Interviewer: The target is the alkylation response protein AidB-like acyl-CoA dehydrogenase from Acetobacteraceae.

Target sequence: MDFDLSSEQSMLAETATRWARDHYGALAQYQDAARQPAGFPAAQWGELGELGLLGLPWSEDEGGIGGGPVETMVVAEAFGRTLMPAPWLASVILAGGVARVAATPEQRATLAPGLIDGSARLAFAHGERQSRYDLTDVATTARRDGDGWVLDGAKTAV

Starting minibinder: SREEMIELLAEAADLLAEAFRAIEEAIKSDDEDDPETQRHLERARELIRRAAIALVKFQYLEQNS

The two are predicted to dock like this:
Amino acid sequence: MDFDLSSEQSMLAETATRWARDHYGALAQYQDAARQPAGFPAAQWGELGELGLLGLPWSEDEGGIGGGPVETMVVAEAFGRTLMPAPWLASVILAGGVARVAATPEQRATLAPGLIDGSARLAFAHGERQSRYDLTDVATTARRDGDGWVLDGAKTAV
Amino acid sequence: SREEMIELLAEAADLLAEAFRAIEEAIKSDDEDDPETQRHLERARELIRRAAIALVKFQYLEQNS
């Protein structure tokens, strides 16, 4: 099967590649980022929001760009090349995916605007010490943590 | 299915956690060209690629559920 990127998909890949190269083209930039409280310069999250990259998996009705698997892969490959330390894949795709699977429509409507514009950030707390994990049976909770949210799909049994 | 989506999300979470640990090892070095540093970076890239693939599979299932 012959796959070519659309103009829009190519522009996403180019945008992500350029941003990642500018900020994380060398190991020293990584080491500097790791010294930050968040593990990367906090202003960079807002920059990703301004580029539309935080809204990628969210529908246009929710304020995002309605990106799918192809868009996710092209951005992930661009960020992976430089090992970009801001948690785009973990927060936007993984934690965002957990939210869409587990959250009520009301919870989604509460979370999406801040996630898309970068004023808030999701994190998914997934611990190996949890013996069993079921996103649909365990109350997935969102709690405020500074300028962000933590999804805790854990283990609240006992 | 929903179970498959949950398994893919969990797989991605585990892979990303492992990738972060590999990056933490790599950034301890003073020398970017050190073979051991490069080995940790290569491992991190592979783990992230596998996580992205799992998440892409999740998104495919999400679209078709």
């Amino acid at each position: 099967m012959d796959f070519d990127l659309s103009s829009e998909q190519s522009m996403l890949a180019e945008t992500a590649t350029r941003w990642a190269r500018d900020h994380y083209g060398a190991l020293a930039q990584y080491q500097d980022a790791a010294r930050q409280p968040a593990g990367f310069p906090a202003a960079q999250w807002g920059e990703l929001g301004e580029l539309g990259l935080l809204g990628l998996p969210w529908s246009e009705d929710e304020g995002g760009i309605g990106g799918g698997p192809v868009e996710t892969m092209v951005v992930a490959e661009a960020f992976g090349r430089t090992l970009m330390p801001a948690p785009w894949l973990a927060s936007v795709i993984l934690a965002g995916g957990v939210a869409r699977v587990a959250a009520t429509p009301e919870q989604r409507a509460t979370l999406a605007p801040g996630l898309i514009d970068g004023s808030a950030r999701l994190a998914f707390a997934h611990g190996e010490r949890q013996s069993r994990y079921d996103l649909t049976d365990v109350a997935t909770t969102a709690r405020r943590d500074g300028d962000g949210w933590v999804l805790d799909g854990a283990k609240t049994a006992v | 299915s929903r179970e498959e989506m949950i398994e893919l999300l969990a797989e991605a979470a585990d892979l990303l956690a492992e990738a972060f640990r590999a990056i933490e090892e790599a950034i301890k070095s003073d020398d970017e060209d050190d073979p051991e540093t490069q080995r940790h970076l290569e491992r991190a890239r592979e783990l992230i690629r596998r996580a992205a693939i799992a998440l892409v599979k999740f998104q495919y299932l999400e679209q078709n559920s």

Designer: Every structure and binding effect here is predicted, not measured.

Interviewer: Is the first step, A12L/R45K, bad news for binding?

Designer: Yes, it is predicted to be far worse, so the start remains the incumbent. Originally, the binder's first-helix Ala12 grazes target Leu94, and its second-helix Arg45 rests on target Leu83. The variant has no reliable bound structure, so contacts cannot explain the loss.

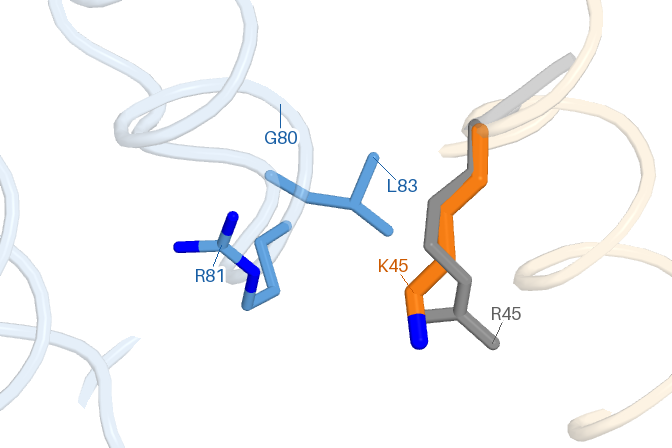
R45K beside target Arg81 and Leu83, with the old side chain gray, the new one orange and target residues blue. Dashes in these pictures mark polar contacts in a single prediction; the text counts only contacts that most of the models share.

Interviewer: Does V56Y/Q59N, in the second helix, retain, exceed or fall short of the incumbent's binding?

Designer: It falls short in the prediction and is dropped. Both binder positions stop packing against target Thr72, although the new asparagine still hydrogen-bonds to it. A bulky ring and a shorter amide may fit this patch less closely.

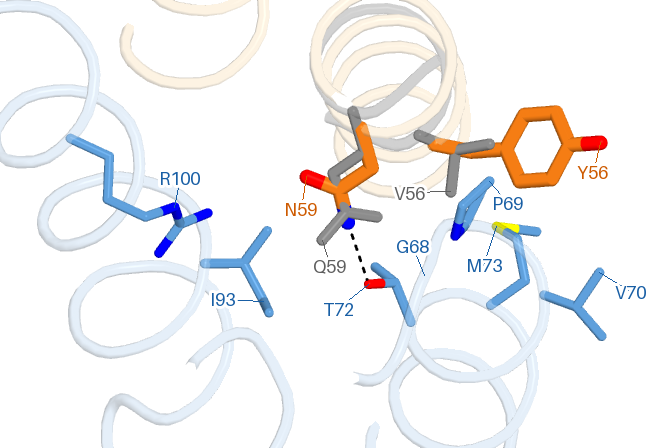
V56Y/Q59N near target Pro69, Thr72 and Met73.

Interviewer: Does F58L/E62R, on that same helix, weaken or strengthen the grip?

Designer: It greatly weakens the predicted grip, so the incumbent stays. Binder Phe58 covers target Gly97 and Val101, while leucine finds no stable contact. Binder Glu62 forms a salt bridge with target Arg100, while arginine brings two positive charges together. Either loss could matter.

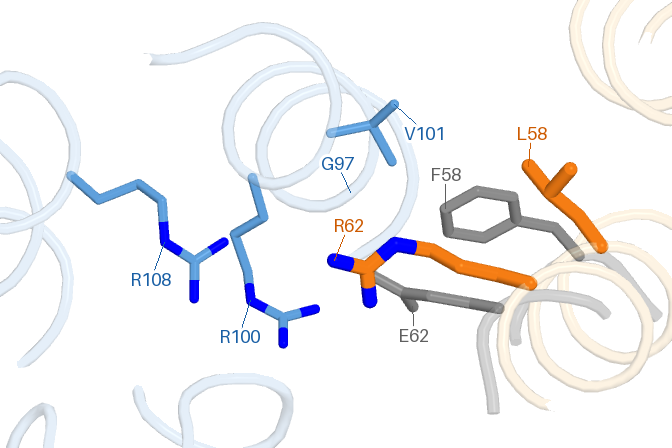
F58L/E62R near target Gly97, Arg100 and Val101.

Interviewer: Does E32Y/A51M bind more tightly or more loosely than the incumbent?

Designer: Neither; predicted binding is similar, and the pair is not kept. In the binder's loop, Tyr32 still touches target Leu27 but loses glutamate's hydrogen bond to its backbone. The binder's second-helix Met51 gains packing on target Leu89, but its first helix loses contacts with target Leu89 and His126. These effects may cancel.

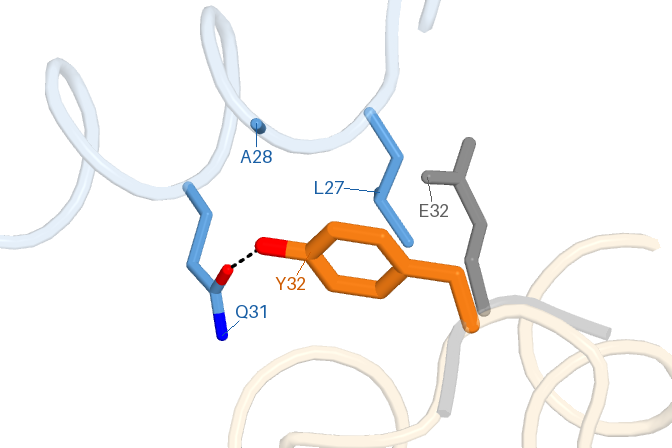
E32Y near target Leu27 and Gln31, with the old binder laid onto the new pose.

Interviewer: Is it correct that I27A/L41F outperforms the incumbent?

Designer: No, computed performance is on par, and the incumbent stands. The binder's first-helix position 27 loses a backbone hydrogen bond to target Gln31, while its second-helix Phe41 meets target Leu83 as leucine does. That bond appears dispensable here.

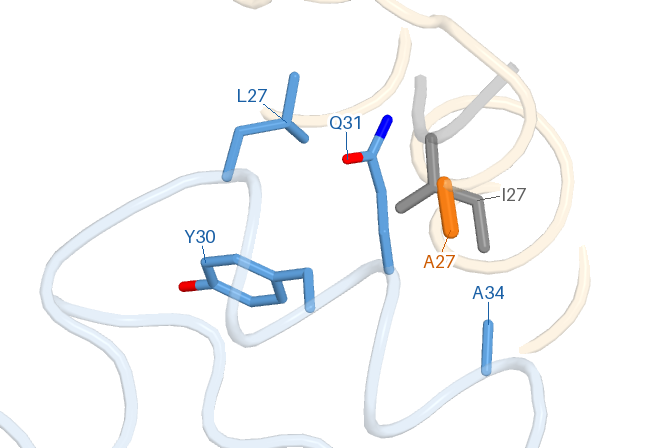
I27A near target Tyr30, Gln31 and Ala34.

Interviewer: Is S29N/R43E bad news?

Designer: Neither good nor bad, by prediction, so it is set aside. The binder's loop residue 29 keeps its backbone hydrogen bond to target Gln31, which need not depend on the side chain. Its second-helix residue 43 has no lasting target contact with either charge.

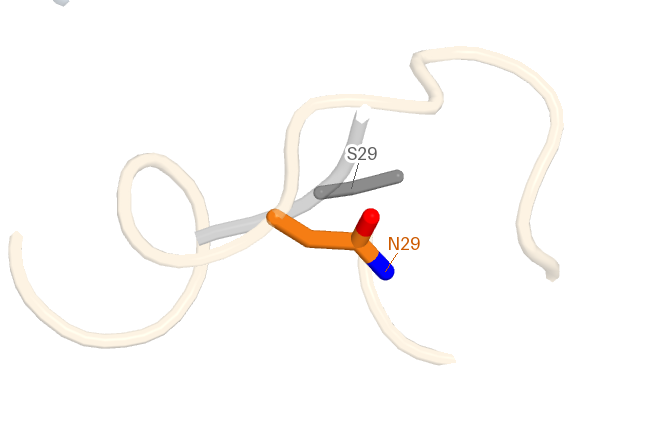
S29N, with no target residue close enough to draw.

Interviewer: Does A10I/Q63R match, exceed or fall short of the incumbent?

Designer: It exceeds it in predicted binding and becomes the incumbent. Near the end of the binder's second helix, Arg63 keeps glutamine's contact with target Pro69 and adds a hydrogen bond to the backbone of target Gly66. Its first-helix position 10 loses a glancing contact with target His126. Arginine's reach may help, but neither change is isolated.

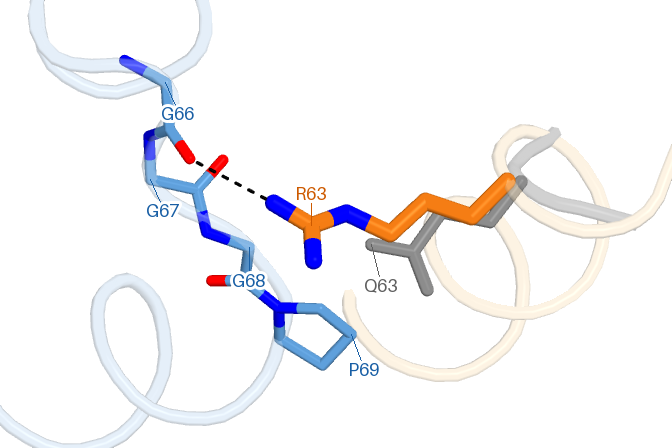
Q63R beside target Gly66 through Pro69.

Interviewer: Does I23M/V56A loosen or strengthen the hold?

Designer: It strengthens the modelled hold, and both changes carry forward. The binder's first-helix Met23 lies against target Tyr30 and Leu83, as isoleucine does. Binder Ala56 keeps target Pro69 and Met73 but loses Thr72. Binder Ile53 now reaches target Met73, while binder Tyr60 and Arg63 leave target Pro69. The smaller alanine may let the helix settle differently, though methionine could also contribute.

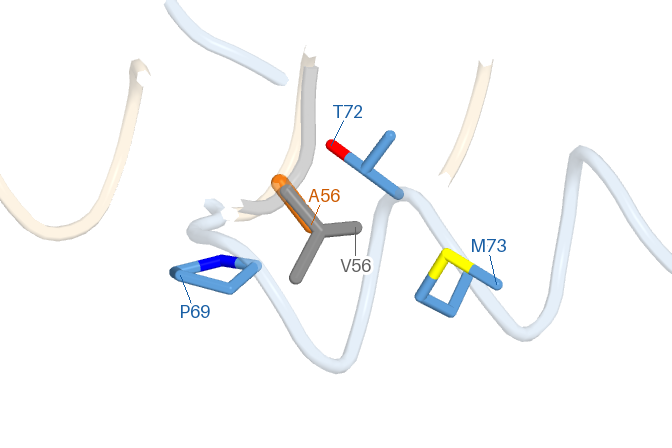
V56A beside target Pro69, Thr72 and Met73.

Interviewer: Does I48P/A56Y bind more tightly or more loosely?

Designer: Far more loosely, the prediction says, so it is discarded. Binder residue 48 moves from brushing target Leu83 and Leu89 to contacting Pro85 and Ala86. Binder Tyr56 keeps alanine's partners, but binder Arg45 and Ile53 lose their packing. Proline lacks a backbone amide hydrogen and may distort the second helix; tyrosine may add crowding.

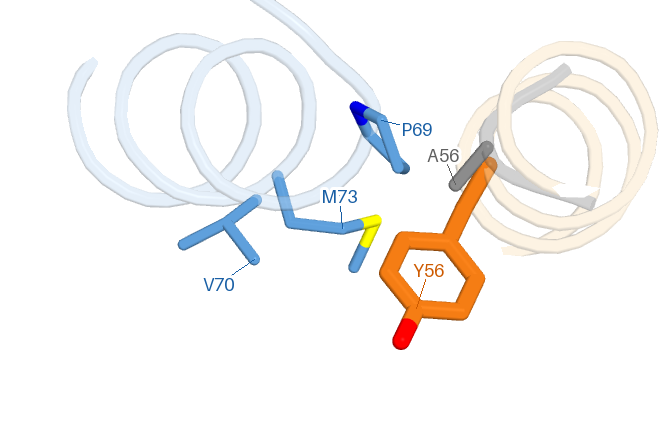
A56Y beside target Pro69, Val70 and Met73.

Interviewer: Does E7Q/L55N outperform the incumbent?

Designer: No, it is predicted to do far worse and is dropped. The binder's first-helix Gln7 merely skims target Thr136. Its second-helix Leu55 sits among target Leu89, Ile93 and Leu94, and asparagine keeps only the last two. Burying a polar amide among those greasy side chains is probably costly.

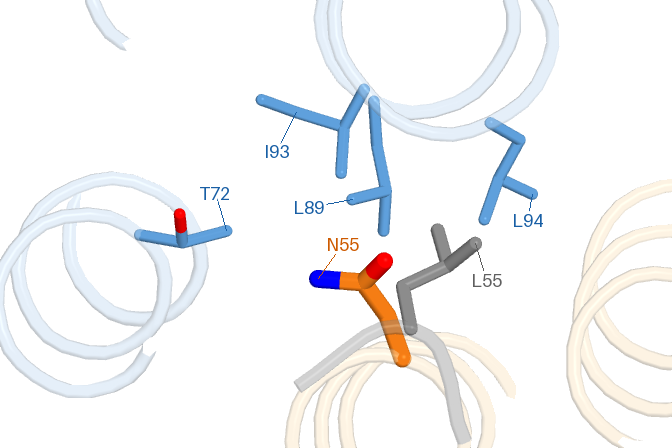
L55N among target Leu89, Ile93 and Leu94.

Interviewer: Is R21N/R63N bad news for binding?

Designer: No, it is predicted to be neutral, and the incumbent remains. The binder's first-helix residue 21 has no consistent target contact before or after. Binder Asn63 loses the bond to target Gly66 and only brushes Gly68 and Pro69, which casts doubt on that bond's importance.

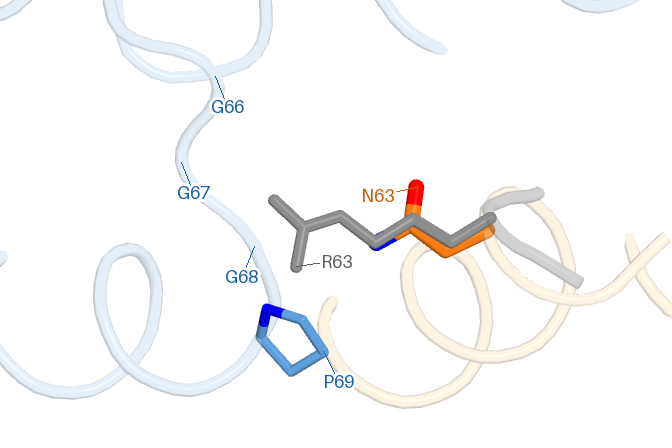
R63N beside target Gly66, Gly68 and Pro69.

Interviewer: Does R21F/R63L retain, exceed or fall short of the incumbent's binding?

Designer: It retains the computed binding without displacing the incumbent. Binder Phe21 finds no regular partner, and binder Leu63 just grazes target Pro69, again without the hydrogen bond. Both positions seem tolerant.

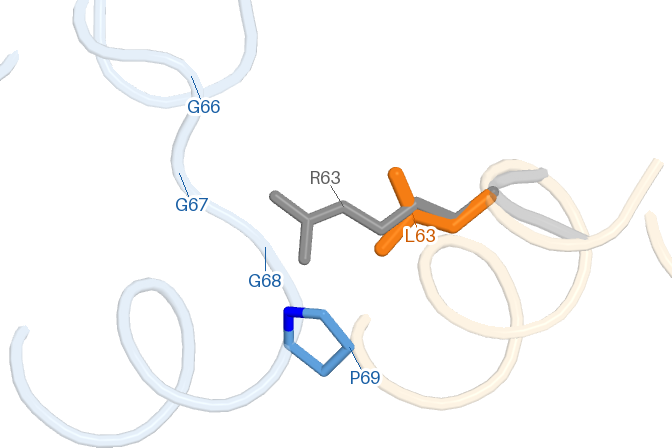
R63L near target Gly66 and Pro69.

Interviewer: Does M23L/Q59F weaken or strengthen the grip?

Designer: It sharply weakens the expected grip and is rejected. Binder Leu23 keeps methionine's partners. Binder Phe59 touches more of the target, including Pro57, Ile93 and Arg100, but loses glutamine's hydrogen bond to target Thr72. Extra contact may be a poor substitute for that polar fit.

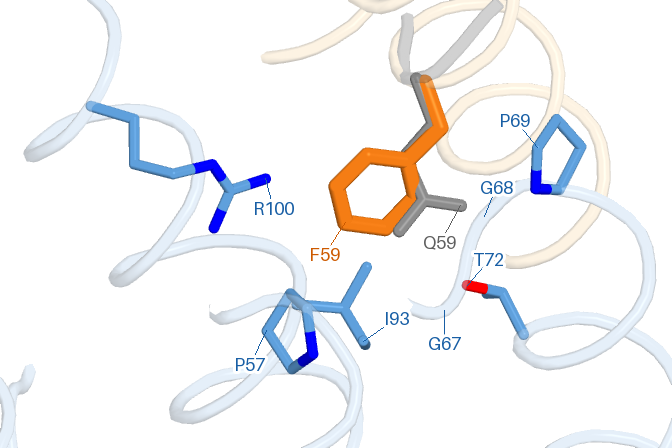
Q59F among target Pro57, Pro69, Thr72, Ile93 and Arg100.

Interviewer: Is E32W/A52W tighter or looser than the incumbent?

Designer: Neither; it is modelled to bind about as well and is not adopted. Binder Trp32 trades the hydrogen bond to target Leu27 for contact with Tyr30. The binder's second-helix Trp52 extends alanine's footprint to target Ala76 and Glu77. Backbone hydrogen bonds to target Gln31 disappear, perhaps offsetting the added packing.

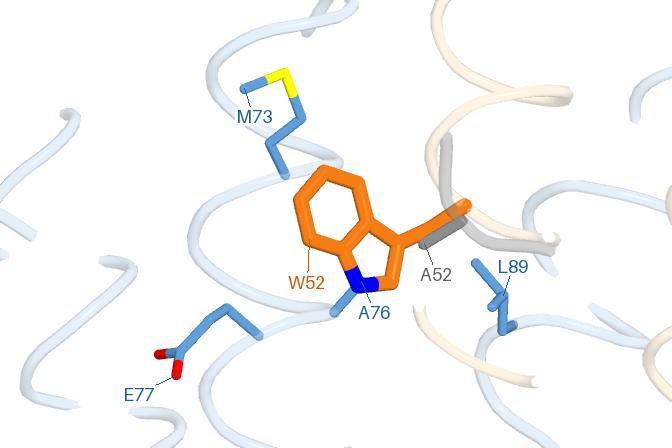
A52W near target Met73, Ala76, Glu77 and Leu89.

Interviewer: Is it fair to say S29N/L41M outperforms the incumbent?

Designer: Yes, it is predicted to bind better and takes over. Binder Asn29 preserves the backbone bond to target Gln31. Binder Met41 keeps leucine's contact with target Leu83 and also reaches Leu27, while binder Arg45 gains a hydrogen bond to target Arg81's backbone. Methionine's flexible reach is a plausible cause, since the earlier pair containing S29N is neutral, but that comparison does not isolate it.

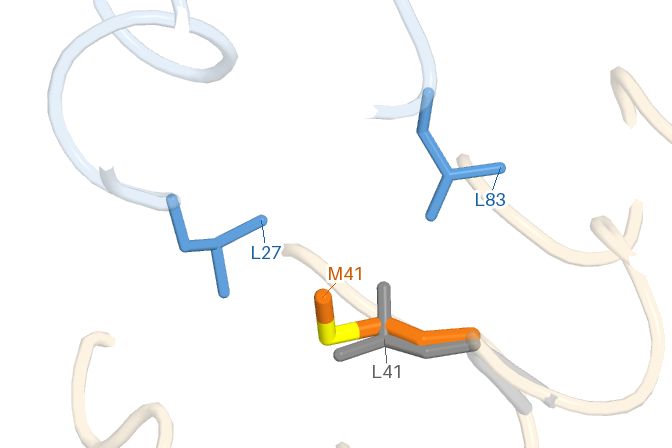
L41M beside target Leu27 and Leu83.

Interviewer: Is E32R/F58V bad news?

Designer: Yes, predicted binding is far worse, and the incumbent holds. Binder Arg32 touches target Leu27 without glutamate's hydrogen bond, and binder Val58 loses the ring's contacts with target Gly97 and Val101. Other replacements at binder position 32 are tolerated, so I suspect the missing phenylalanine, although the charge reversal may contribute.

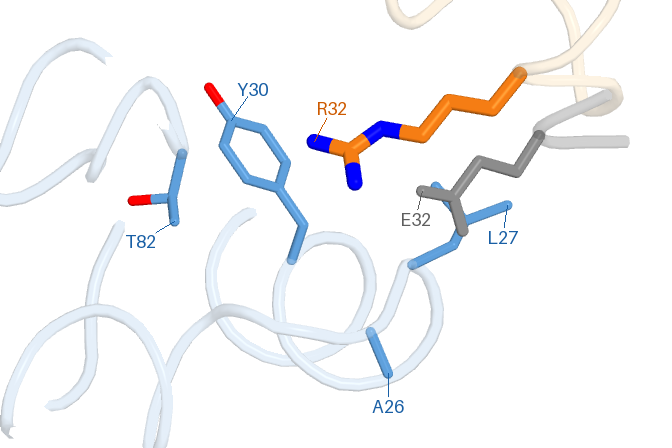
E32R near target Leu27, Tyr30 and Thr82.

Interviewer: Which design is best overall?

Designer: The one carrying A10I/I23M/S29N/L41M/V56A/Q63R. It is predicted to bind far better than the start, with a confidently modelled interface.

Final sequence: SREEMIELLIEAADLLAEAFRAMEEAIKNDDEDDPETQRHMERARELIRRAAIALAKFQYLERNS

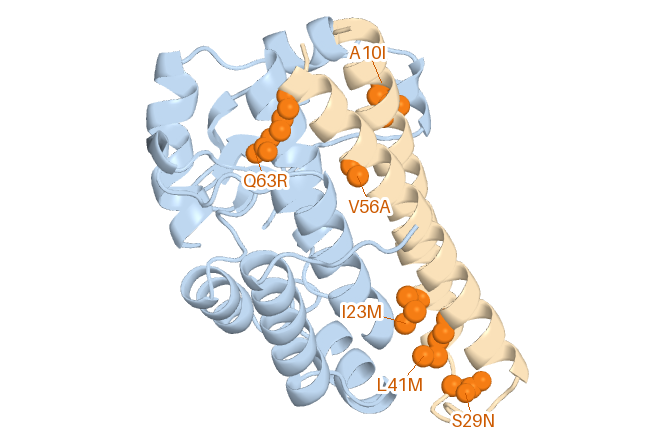
The final complex, with the target pale blue, the binder pale orange and side chains that differ from the start as orange spheres.

Interviewer: What does this target want from a binder?

Designer: The predictions favor hydrophobic cover for the target helix spanning Leu89 to Val101, supplied by binder Leu9, Leu16, Leu55 and aromatic Phe58. Beside these, they favor binder Gln59 hydrogen-bonding to target Thr72 and acidic binder Glu62 facing target Arg100. Binder Asp14 bonds to target His126, though binder positions 9, 14 and 16 are untested.

The preferred design also places a small residue at binder position 56, and flexible methionines at 23 and 41 around target Leu83. Binder positions 21, 43 and 63 look permissive. Judging from paired changes, the things to avoid in the binder are proline within the second helix, a polar residue at 55, large rings at 56 or 59, a smaller aliphatic residue at 58 and positive charge at 62.